Antibody Fv design against toluene monooxygenase

The target is a bacterial toluene monooxygenase, and the chain used here may be only one domain of the protein.

Target sequence: MMSEEVAGVYDRVGPVLQAGTVTNAIIAAIKDLNKDVMVVDRGAYVRVLVPQCCVVTRSAIEKHLGRPFRFPGELETVMSAFKGSLQLNQEDAAWRFAVRTRKSG

The binder is an antibody Fv with the starting sequences: VH: EVQLLESGGGLVQPGGSLRLSCAASGLTLSDGAATWVRQAPGKGLEWVSGISGRGGSTYYADSVKGRFTISRDNSKNTLYLQMNSLRAEDTAVYYCAKQKDDFSPIAYWGQGTLVTVSS VL: DIQMTQSPSSLSASVGDRVTITCRSSQGIAEELAWYQQKPEKAPQSLIYAANKLQSGVPSRFSGSGSGTDFTLTISNLQPEDFATYYCQQYLSGPFTFGGGTKVEIK

Predicted complex (target, then binder):
């Protein structure tokens, strides 16, 4: 067995996406670009969760969607929430786990 | 029948330490996140710390980070909260709580154990 | 952190009344919201999950609604055992913060 550290609830990050065709392409793109992708299906939406860092690119989404994808606009349209710190530009999105440092009390 | 039984509360001086225990029966603690939630007298619920079921990752509220340590002993099916450098504002009933999986809300609550930090 | 704001902080009502409690999150949480009931001197109990789904054994006079940032707990036909404090909680992202609570008191 490859030693796979399965991250817990607190250090998985990623988008909450409304169910639909666009979301299916985004999930497929995330699975192409990330390891240990977890999808929690809530019916009307899904949580996509990746340990520490989740990344997706416009080109990976377009590969699965089969048409031009308006990034980040169409991503923002289907993303109702997210976990982690979001870094977003015209070509890429990344959700990162932010380890909070406590100040000495 | 699921039970979460807290123990280890009591009276302690500021700067002191206590270790809380939560013995679980009727479920396996590592099958989802386990948490500590506290309630100061006359106040609301405050999420304190959690430990995931898988991977055992931990997370802390800012108010306790660096002073409290959550841990789990799977062989004893017991959750712990080590509380150091206690302050008066840590006075509360501490509840052990269990989620059914890492991404679900709390399903089971313990009875609570009172911690009083007073000179 | 995601802040949860509950209102009102308390209300007075009579048996048979319909009461409504609101909860607002500081950012979108989809439907990752739970409601808990706490009777005096007792541990909290789970009431609603996923914003609108009743836990097993919870009477149908309880209902939840909302998504995104604005959520509502409604108690229809208030019963004596419903006089308690109610808390919302988001479980999207840690720390899994609670609302400040709403105490429902007998008028």
């Amino acid at each position: 067995m490859m030693s796979e550290e399965v991250a817990g609830v607190y250090d998985r990050v990623g988008p909450v996406l409304q169910a639909g065709t666009v979301t299916n392409a985004i999930i497929a793109a995330i699975k192409d670009l990330n390891k240990d992708v977890m999808v929690v299906d809530r019916g009307a939406y899904v949580r996509v969760l990746v340990p520490q860092c989740c990344v997706v690119t416009r080109s990976a989404i377009e590969k699965h969607l089969g048409r031009p994808f308006r990034f980040p606009g169409e991503l923002e349209t289907v993303m109702s929430a997210f976990k982690g710190s979001l870094q977003l530009n015209q070509e890429d999105a990344a959700w990162r786990f932010a380890v909070r440092t406590r100040k000495s009390g | 029948e699921v039970q979460l039984l807290e123990s280890g509360g009591g009276l302690v001086q500021p700067g002191g330490s206590l270790r809380l225990s939560c013995a679980a029966s009727g479920l396996t603690l590592s099958d989802g996140a386990a948490t500590w939630v506290r309630q100061a007298p006359g106040k609301g619920l405050e999420w304190v710390s959690g430990i995931s079921g898988r991977g055992g990752s931990t997370y802390y509220a800012d108010s306790v980070k660096g002073r409290f340590t959550i841990s789990r002993d799977n062989s004893k099916n017991t959750l712990y909260l080590q509380m150091n450098s206690l302050r008066a504002e840590d006075t509360a009933v501490y509840y052990c709580a269990k989620q059914k999986d890492d991404f679900s809300p709390i399903a089971y609550w313990g009875q609570g154990t009172l911690v009083t930090v007073s000179s | 952190d995601i802040q949860m704001t509950q209102s009102p902080s308390s209300l007075s009502a009579s048996v048979g009344d319909r009461v409504t409690i609101t909860c607002r999150s500081s950012q979108g949480i989809a439907e990752e919201l739970a409601w808990y009931q706490q009777k005096p001197e007792k541990a909290p109990q789970s009431l609603i999950y996923a914003a609108n789904k009743l836990q097993s054994g919870v009477p149908s006079r309880f209902s939840g609604s909302g998504s995104g940032t604005d959520f509502t707990l409604t108690i229809s036909n208030l019963q004596p055992e419903d006089f308690a404090t109610y808390y919302c909680q988001q479980y999207l992202s840690g720390p899994f913060t609670f609302g400040g609570g709403t105490k429902v008191e007998i008028k």

The site combines strand residues, including Met38, Val40, Tyr45, Arg47, Leu49 and Lys83, with loop residues such as Val9, Tyr10 and Arg42. At the start, the heavy chain lies over Val9, Tyr10 and nearby hydrophobic side chains, while the light chain faces Arg42, Tyr45, Arg47 and Lys83. Binder residues are marked heavy-chain or light-chain, and unmarked residues belong to the target. Numbering runs sequentially along each chain, without an antibody numbering scheme.

All structures are computer models, and the effects on binding are predicted from them rather than measured. Each mutant is built on the best design so far, the incumbent, and compared with it.

1. Carrying heavy-chain Ile51His+Gly56Asn, the binder is predicted to bind better than the incumbent, here the starting design. In CDR-H2, heavy-chain His51 only grazes Tyr10, as the isoleucine did, and heavy-chain Asn56 brushes Val6 where the glycine had no steady contact. Such faint contacts do not explain the gain, and neither edit can be credited alone. Both are carried forward.

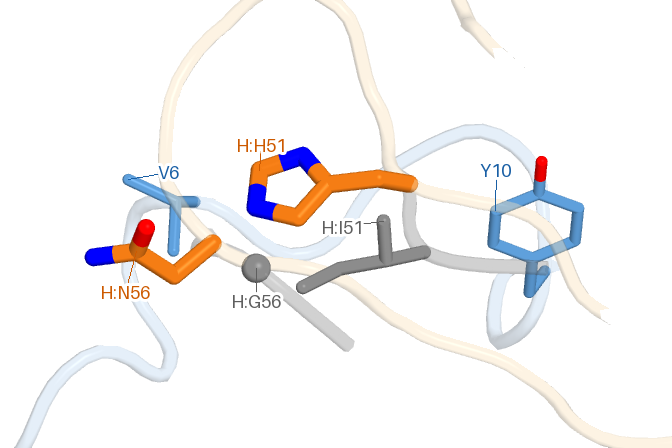
Heavy-chain Ile51His+Gly56Asn beside Val6 and Tyr10, with old side chains in gray, new ones in orange and target residues in blue. The close-ups each come from a single predicted structure, whose polar contacts are dashed; the text follows the consensus of the predictions, so the two can differ.

2. The combination heavy-chain Ser52Ala + light-chain Phe96His is expected to leave affinity about where it is. In CDR-H2, the serine only skimmed Val9 and Tyr10, whereas the alanine packs against Val9. In CDR-L3, the smaller, more polar histidine gives up most of the phenylalanine's packing on Tyr10. A hydrophobic gain may be offsetting a loss, and the incumbent stays.

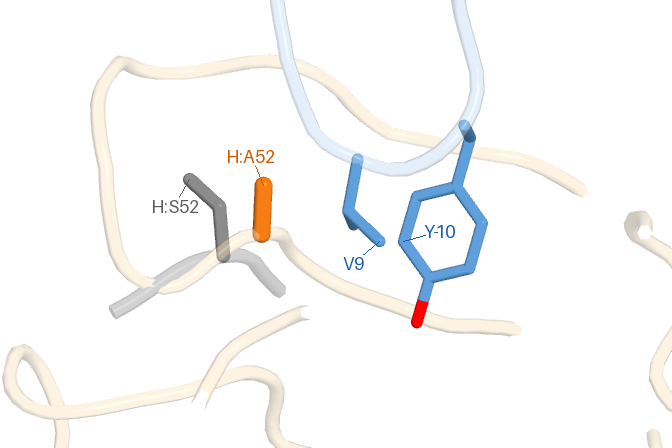
Heavy-chain Ser52Ala with Val9 and Tyr10.

3. The heavy-chain Thr58Gln + light-chain Glu32Asp mutant should, by prediction, bind far less tightly than the incumbent. It has no reliable modelled pose, so its contacts are unknown. Heavy-chain Thr58 in CDR-H2 was marginal to Tyr10, but light-chain Glu32 in CDR-L1 formed salt bridges with Arg42 and Arg47 and both hydrogen-bonded to and packed against Tyr45. Aspartate keeps the charge with one methylene less, so lost reach is a plausible cause, though this pair cannot establish it.

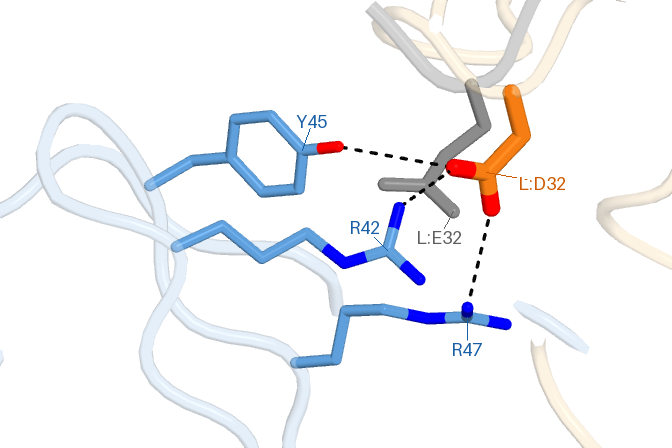
Light-chain Glu32Asp with Arg42, Tyr45 and Arg47.

4. Owing to heavy-chain Ala107Val + light-chain Ser93Asn, the complex is predicted to strengthen greatly. Heavy-chain position 107 in CDR-H3 has no steady target contact before or after, and light-chain Asn93 in CDR-L3 rests against Lys83 as the serine did. The new contacts appear in CDR-H2, where heavy-chain Ser52 and Ser57 now pack on Val9 and the latter also hydrogen-bonds to its backbone. The pair may help indirectly by seating the Fv better, with each edit's share unknown. This mutant becomes the incumbent.

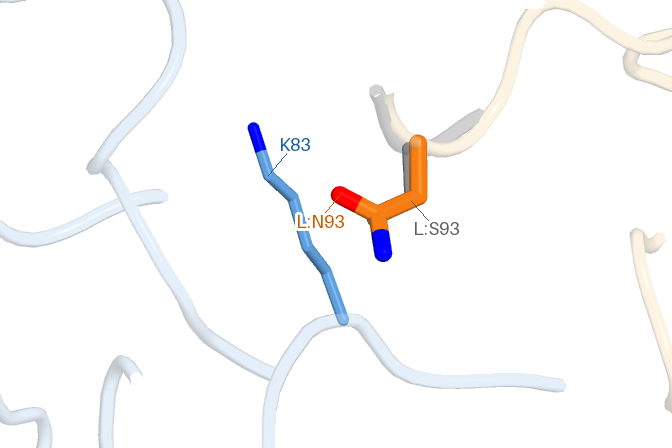
Light-chain Ser93Asn with Lys83.

5. When heavy-chain Arg54Val+Ser57Tyr is applied, modelled binding weakens sharply. Heavy-chain Ser57 fitted against Gly8 and Val9 and hydrogen-bonded to the backbone of Val9 and Tyr10, whereas the tyrosine only grazes those last two residues. The neighbouring CDR-H2 edit loses just a faint contact with Met2. The pose shifts, and heavy-chain Ser52 no longer packs on Val9. The ring probably cannot fit where the small hydroxyl sat, though both edits may contribute.

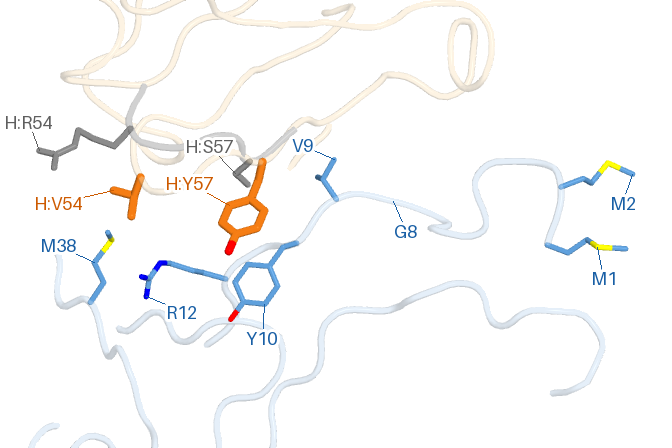
Heavy-chain Arg54Val+Ser57Tyr with Met1, Met2, Gly8, Val9, Tyr10, Arg12 and Met38.

6. Carrying heavy-chain Phe103Pro + light-chain Glu31Asp, the binder is expected to bind far worse than the incumbent. No dependable pose emerges. Heavy-chain Phe103 in CDR-H3 covered Val9, Met38, Val40 and Leu49, and its backbone hydrogen-bonded to Arg42. Proline lacks both the aromatic surface and a backbone NH, which makes it the likelier culprit. However, light-chain Glu31 in CDR-L1 also packed against Tyr45 and made a backbone hydrogen bond to it, so the blame is not settled.

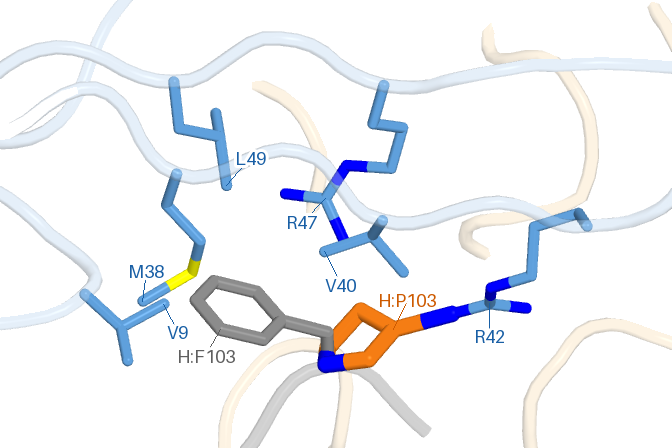
Heavy-chain Phe103Pro with Val9, Met38, Val40, Arg42, Arg47 and Leu49.

7. The heavy-chain Ser57Tyr+Thr58Arg pair severely compromises predicted affinity. The Fv cannot be placed on the target with confidence. The threonine was only in slight contact with Tyr10, while the serine held the backbone of that target loop. Tyrosine at heavy-chain position 57 is shared with mutant 5, which points toward it without clearing the arginine.

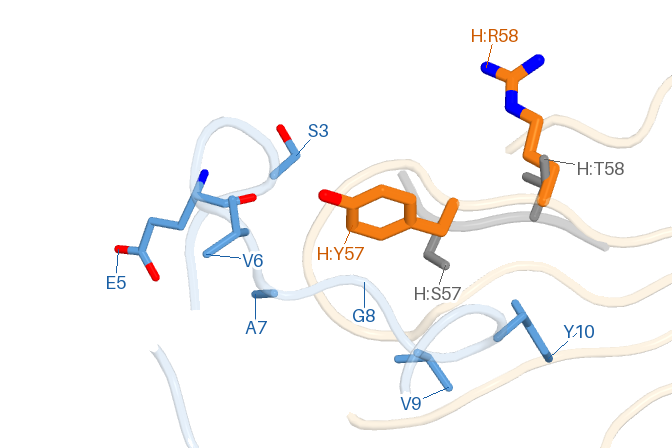
Heavy-chain Ser57Tyr+Thr58Arg laid onto the incumbent's pose, with Ser3, Glu5, Val6, Ala7, Gly8, Val9 and Tyr10.

8. The heavy-chain Ser52Tyr mutant should bind much less tightly than the incumbent, according to the model. The serine packed against Val9, and the tyrosine yields no trustworthy pose. Since alanine was tolerated here within mutant 2, the position probably needs smallness more than it needs a hydroxyl.

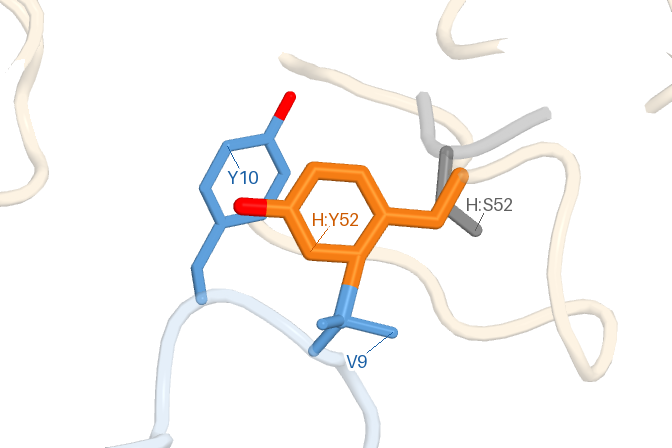
Heavy-chain Ser52Tyr with Val9 and Tyr10.

9. Owing to heavy-chain Ser57Phe, the complex is predicted to weaken greatly. Its pose is again unresolved. This time an aromatic replacement for the serine is enough by itself. As with both tyrosine mutants at this position, the likely explanation is that a ring crowds Gly8 and Val9 and cannot reproduce the hydrogen bonds to the target's backbone.

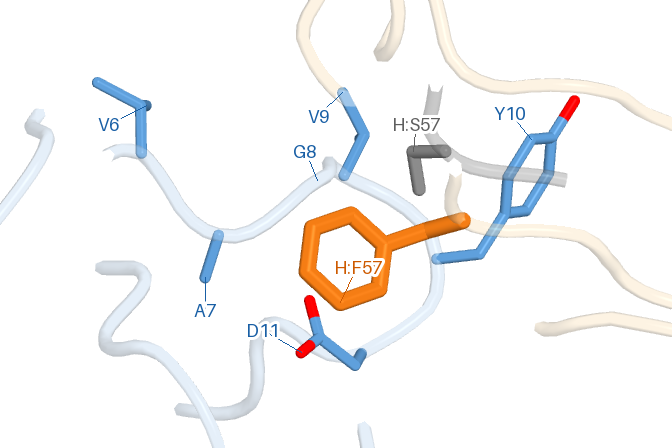
Heavy-chain Ser57Phe with Val6, Ala7, Gly8, Val9, Tyr10 and Asp11.

10. When light-chain Glu32Asp is applied alone, computed binding falls steeply. No convincing pose is found. This isolates an edit from mutant 3 and shows that negative charge is not sufficient here. The glutamate's length seems necessary to engage Arg42, Arg47 and Tyr45 together.

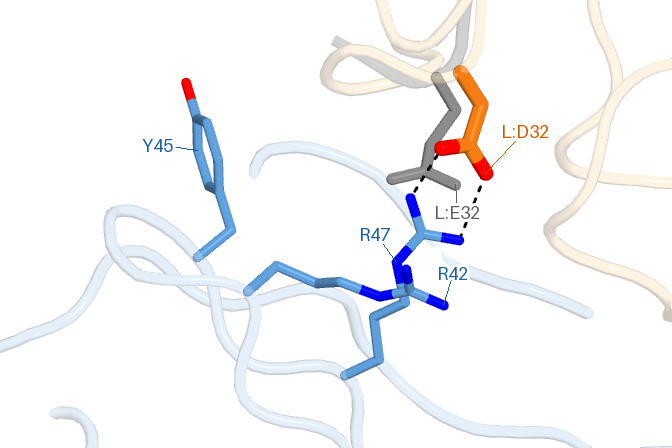
Light-chain Glu32Asp with Arg42, Tyr45 and Arg47.

11. Carrying heavy-chain Arg54Ser + light-chain Glu32Asp, the binder is predicted to bind far worse than the incumbent. In a shifted pose, the aspartate keeps the salt bridge to Arg47 but loses Arg42 and Tyr45, consistent with inadequate reach. Heavy-chain position 54 trades a faint contact with Met2 for one with Val9. Heavy-chain Ala33, Ser52 and Asp102 gain packing on Tyr10, but CDR-H2 loses packing on Gly8 and Val9, along with a backbone hydrogen bond from heavy-chain His51 to Tyr10.

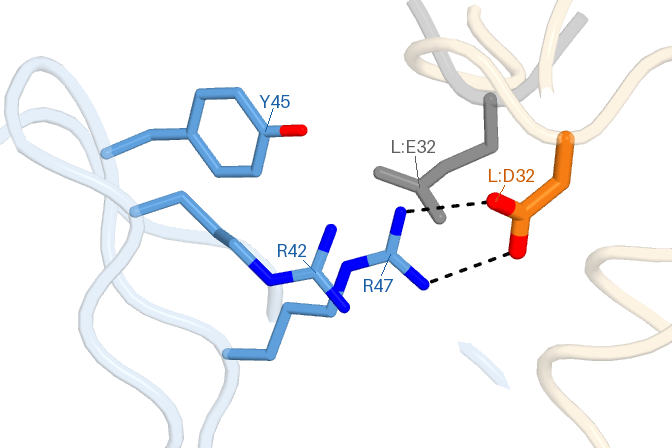
Light-chain Glu32Asp with Arg42, Tyr45 and Arg47.

12. The heavy-chain Asp102Gly+Phe103Tyr pair cuts expected affinity heavily. The tyrosine retains packing on Met38, Val40 and Leu49 and the backbone hydrogen bond to Arg42, while the glycine only brushes Tyr10. Neither CDR-H3 position packs on Val9 any longer, and a new backbone hydrogen bond from light-chain Tyr91 to Arg47 does not compensate. Uncovering Val9, loosening the loop with glycine and bringing a hydroxyl to a hydrophobic patch are all possible causes.

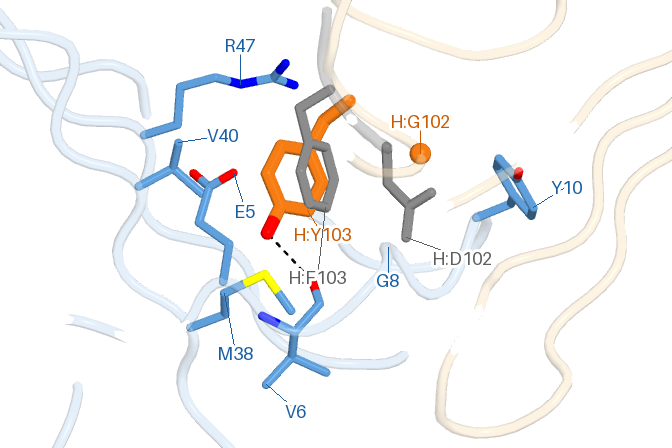
Heavy-chain Asp102Gly+Phe103Tyr with Glu5, Val6, Gly8, Tyr10, Met38, Val40 and Arg47.

13. The heavy-chain Asp102Pro mutant is expected to bind far less tightly than the incumbent. Proline keeps the packing on Val9 and adds Tyr10, and heavy-chain Ser52 gains a backbone hydrogen bond to Tyr10. However, heavy-chain Phe103 loses Val40, and heavy-chain Ser57 loses its bond to the Tyr10 backbone. Taken with the glycine mutant, this suggests that the aspartate supports a CDR-H3 shape that suits its neighbours.

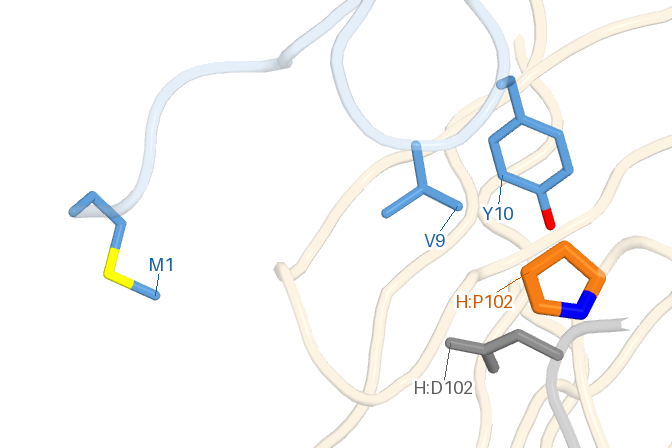
Heavy-chain Asp102Pro with Met1, Val9 and Tyr10.

14. Owing to heavy-chain Gly50His + light-chain Leu92Ser, the modelled complex becomes much weaker. The Fv adopts a different pose. In CDR-L3, the serine keeps the leucine's backbone hydrogen bond to Arg47 and adds a hydrogen bond to Arg42. In CDR-H2, the glycine lay just within reach of Tyr10, while the histidine has no steady target contact. Added bulk there may force the reorientation, but the two edits are not separated.

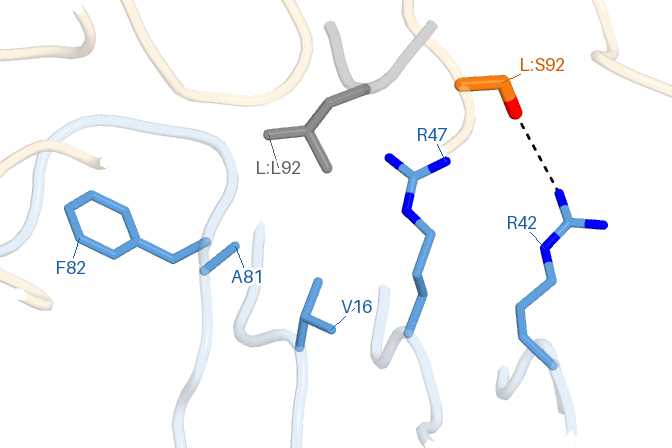
Light-chain Leu92Ser with Val16, Arg42, Arg47, Ala81 and Phe82.

15. When light-chain Glu31Ser is applied, binding is predicted to strengthen. The serine packs on Tyr45 and makes the same backbone hydrogen bond to it as the glutamate did, so the contacts do not account for the gain. They evidently need no long, charged side chain. The edit is kept.

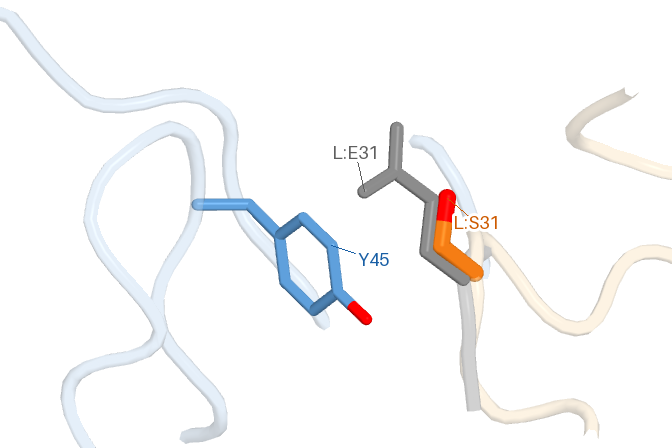
Light-chain Glu31Ser with Tyr45.

The best design is mutant 15, which carries heavy-chain Ile51His+Gly56Asn+Ala107Val and light-chain Glu31Ser+Ser93Asn. Its interface is confidently modelled, and it is predicted to bind far better than the starting design.

Final sequences: VH: EVQLLESGGGLVQPGGSLRLSCAASGLTLSDGAATWVRQAPGKGLEWVSGHSGRGNSTYYADSVKGRFTISRDNSKNTLYLQMNSLRAEDTAVYYCAKQKDDFSPIVYWGQGTLVTVSS VL: DIQMTQSPSSLSASVGDRVTITCRSSQGIASELAWYQQKPEKAPQSLIYAANKLQSGVPSRFSGSGSGTDFTLTISNLQPEDFATYYCQQYLNGPFTFGGGTKVEIK

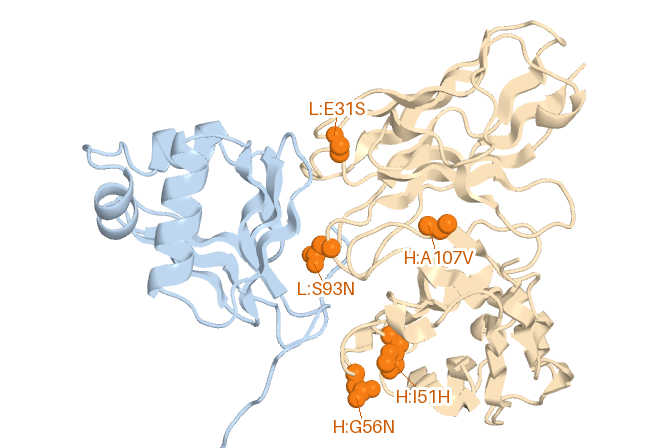
The whole final complex, with the target in pale blue, the binder in pale orange and the side chains that differ from the start as orange spheres.

The predictions favor a binder that holds three neighbouring patches. The target's loop from Gly8 to Tyr10 suits small side chains at heavy-chain positions 52 and 57, with serine at 57 bonding to the loop's backbone, while heavy-chain Tyr59 and light-chain Phe96 pack on Tyr10. The hydrophobic patch of Val9, Met38, Val40 and Leu49 is best covered, among the options tried, by heavy-chain Phe103 with Asp102 beside it. Arg42, Arg47 and Tyr45 call for the full reach of glutamate at light-chain position 32, with serine preferred to glutamate at 31.

The models also favor keeping heavy-chain His51 with Asn56, and heavy-chain Val107 with light-chain Asn93, although these are supported only as pairs. They argue against aromatic rings at heavy-chain positions 52 and 57, proline at heavy-chain 102 and aspartate at light-chain 32. Replacing heavy-chain Gly50 or Phe103 also looks risky, on evidence from paired edits alone.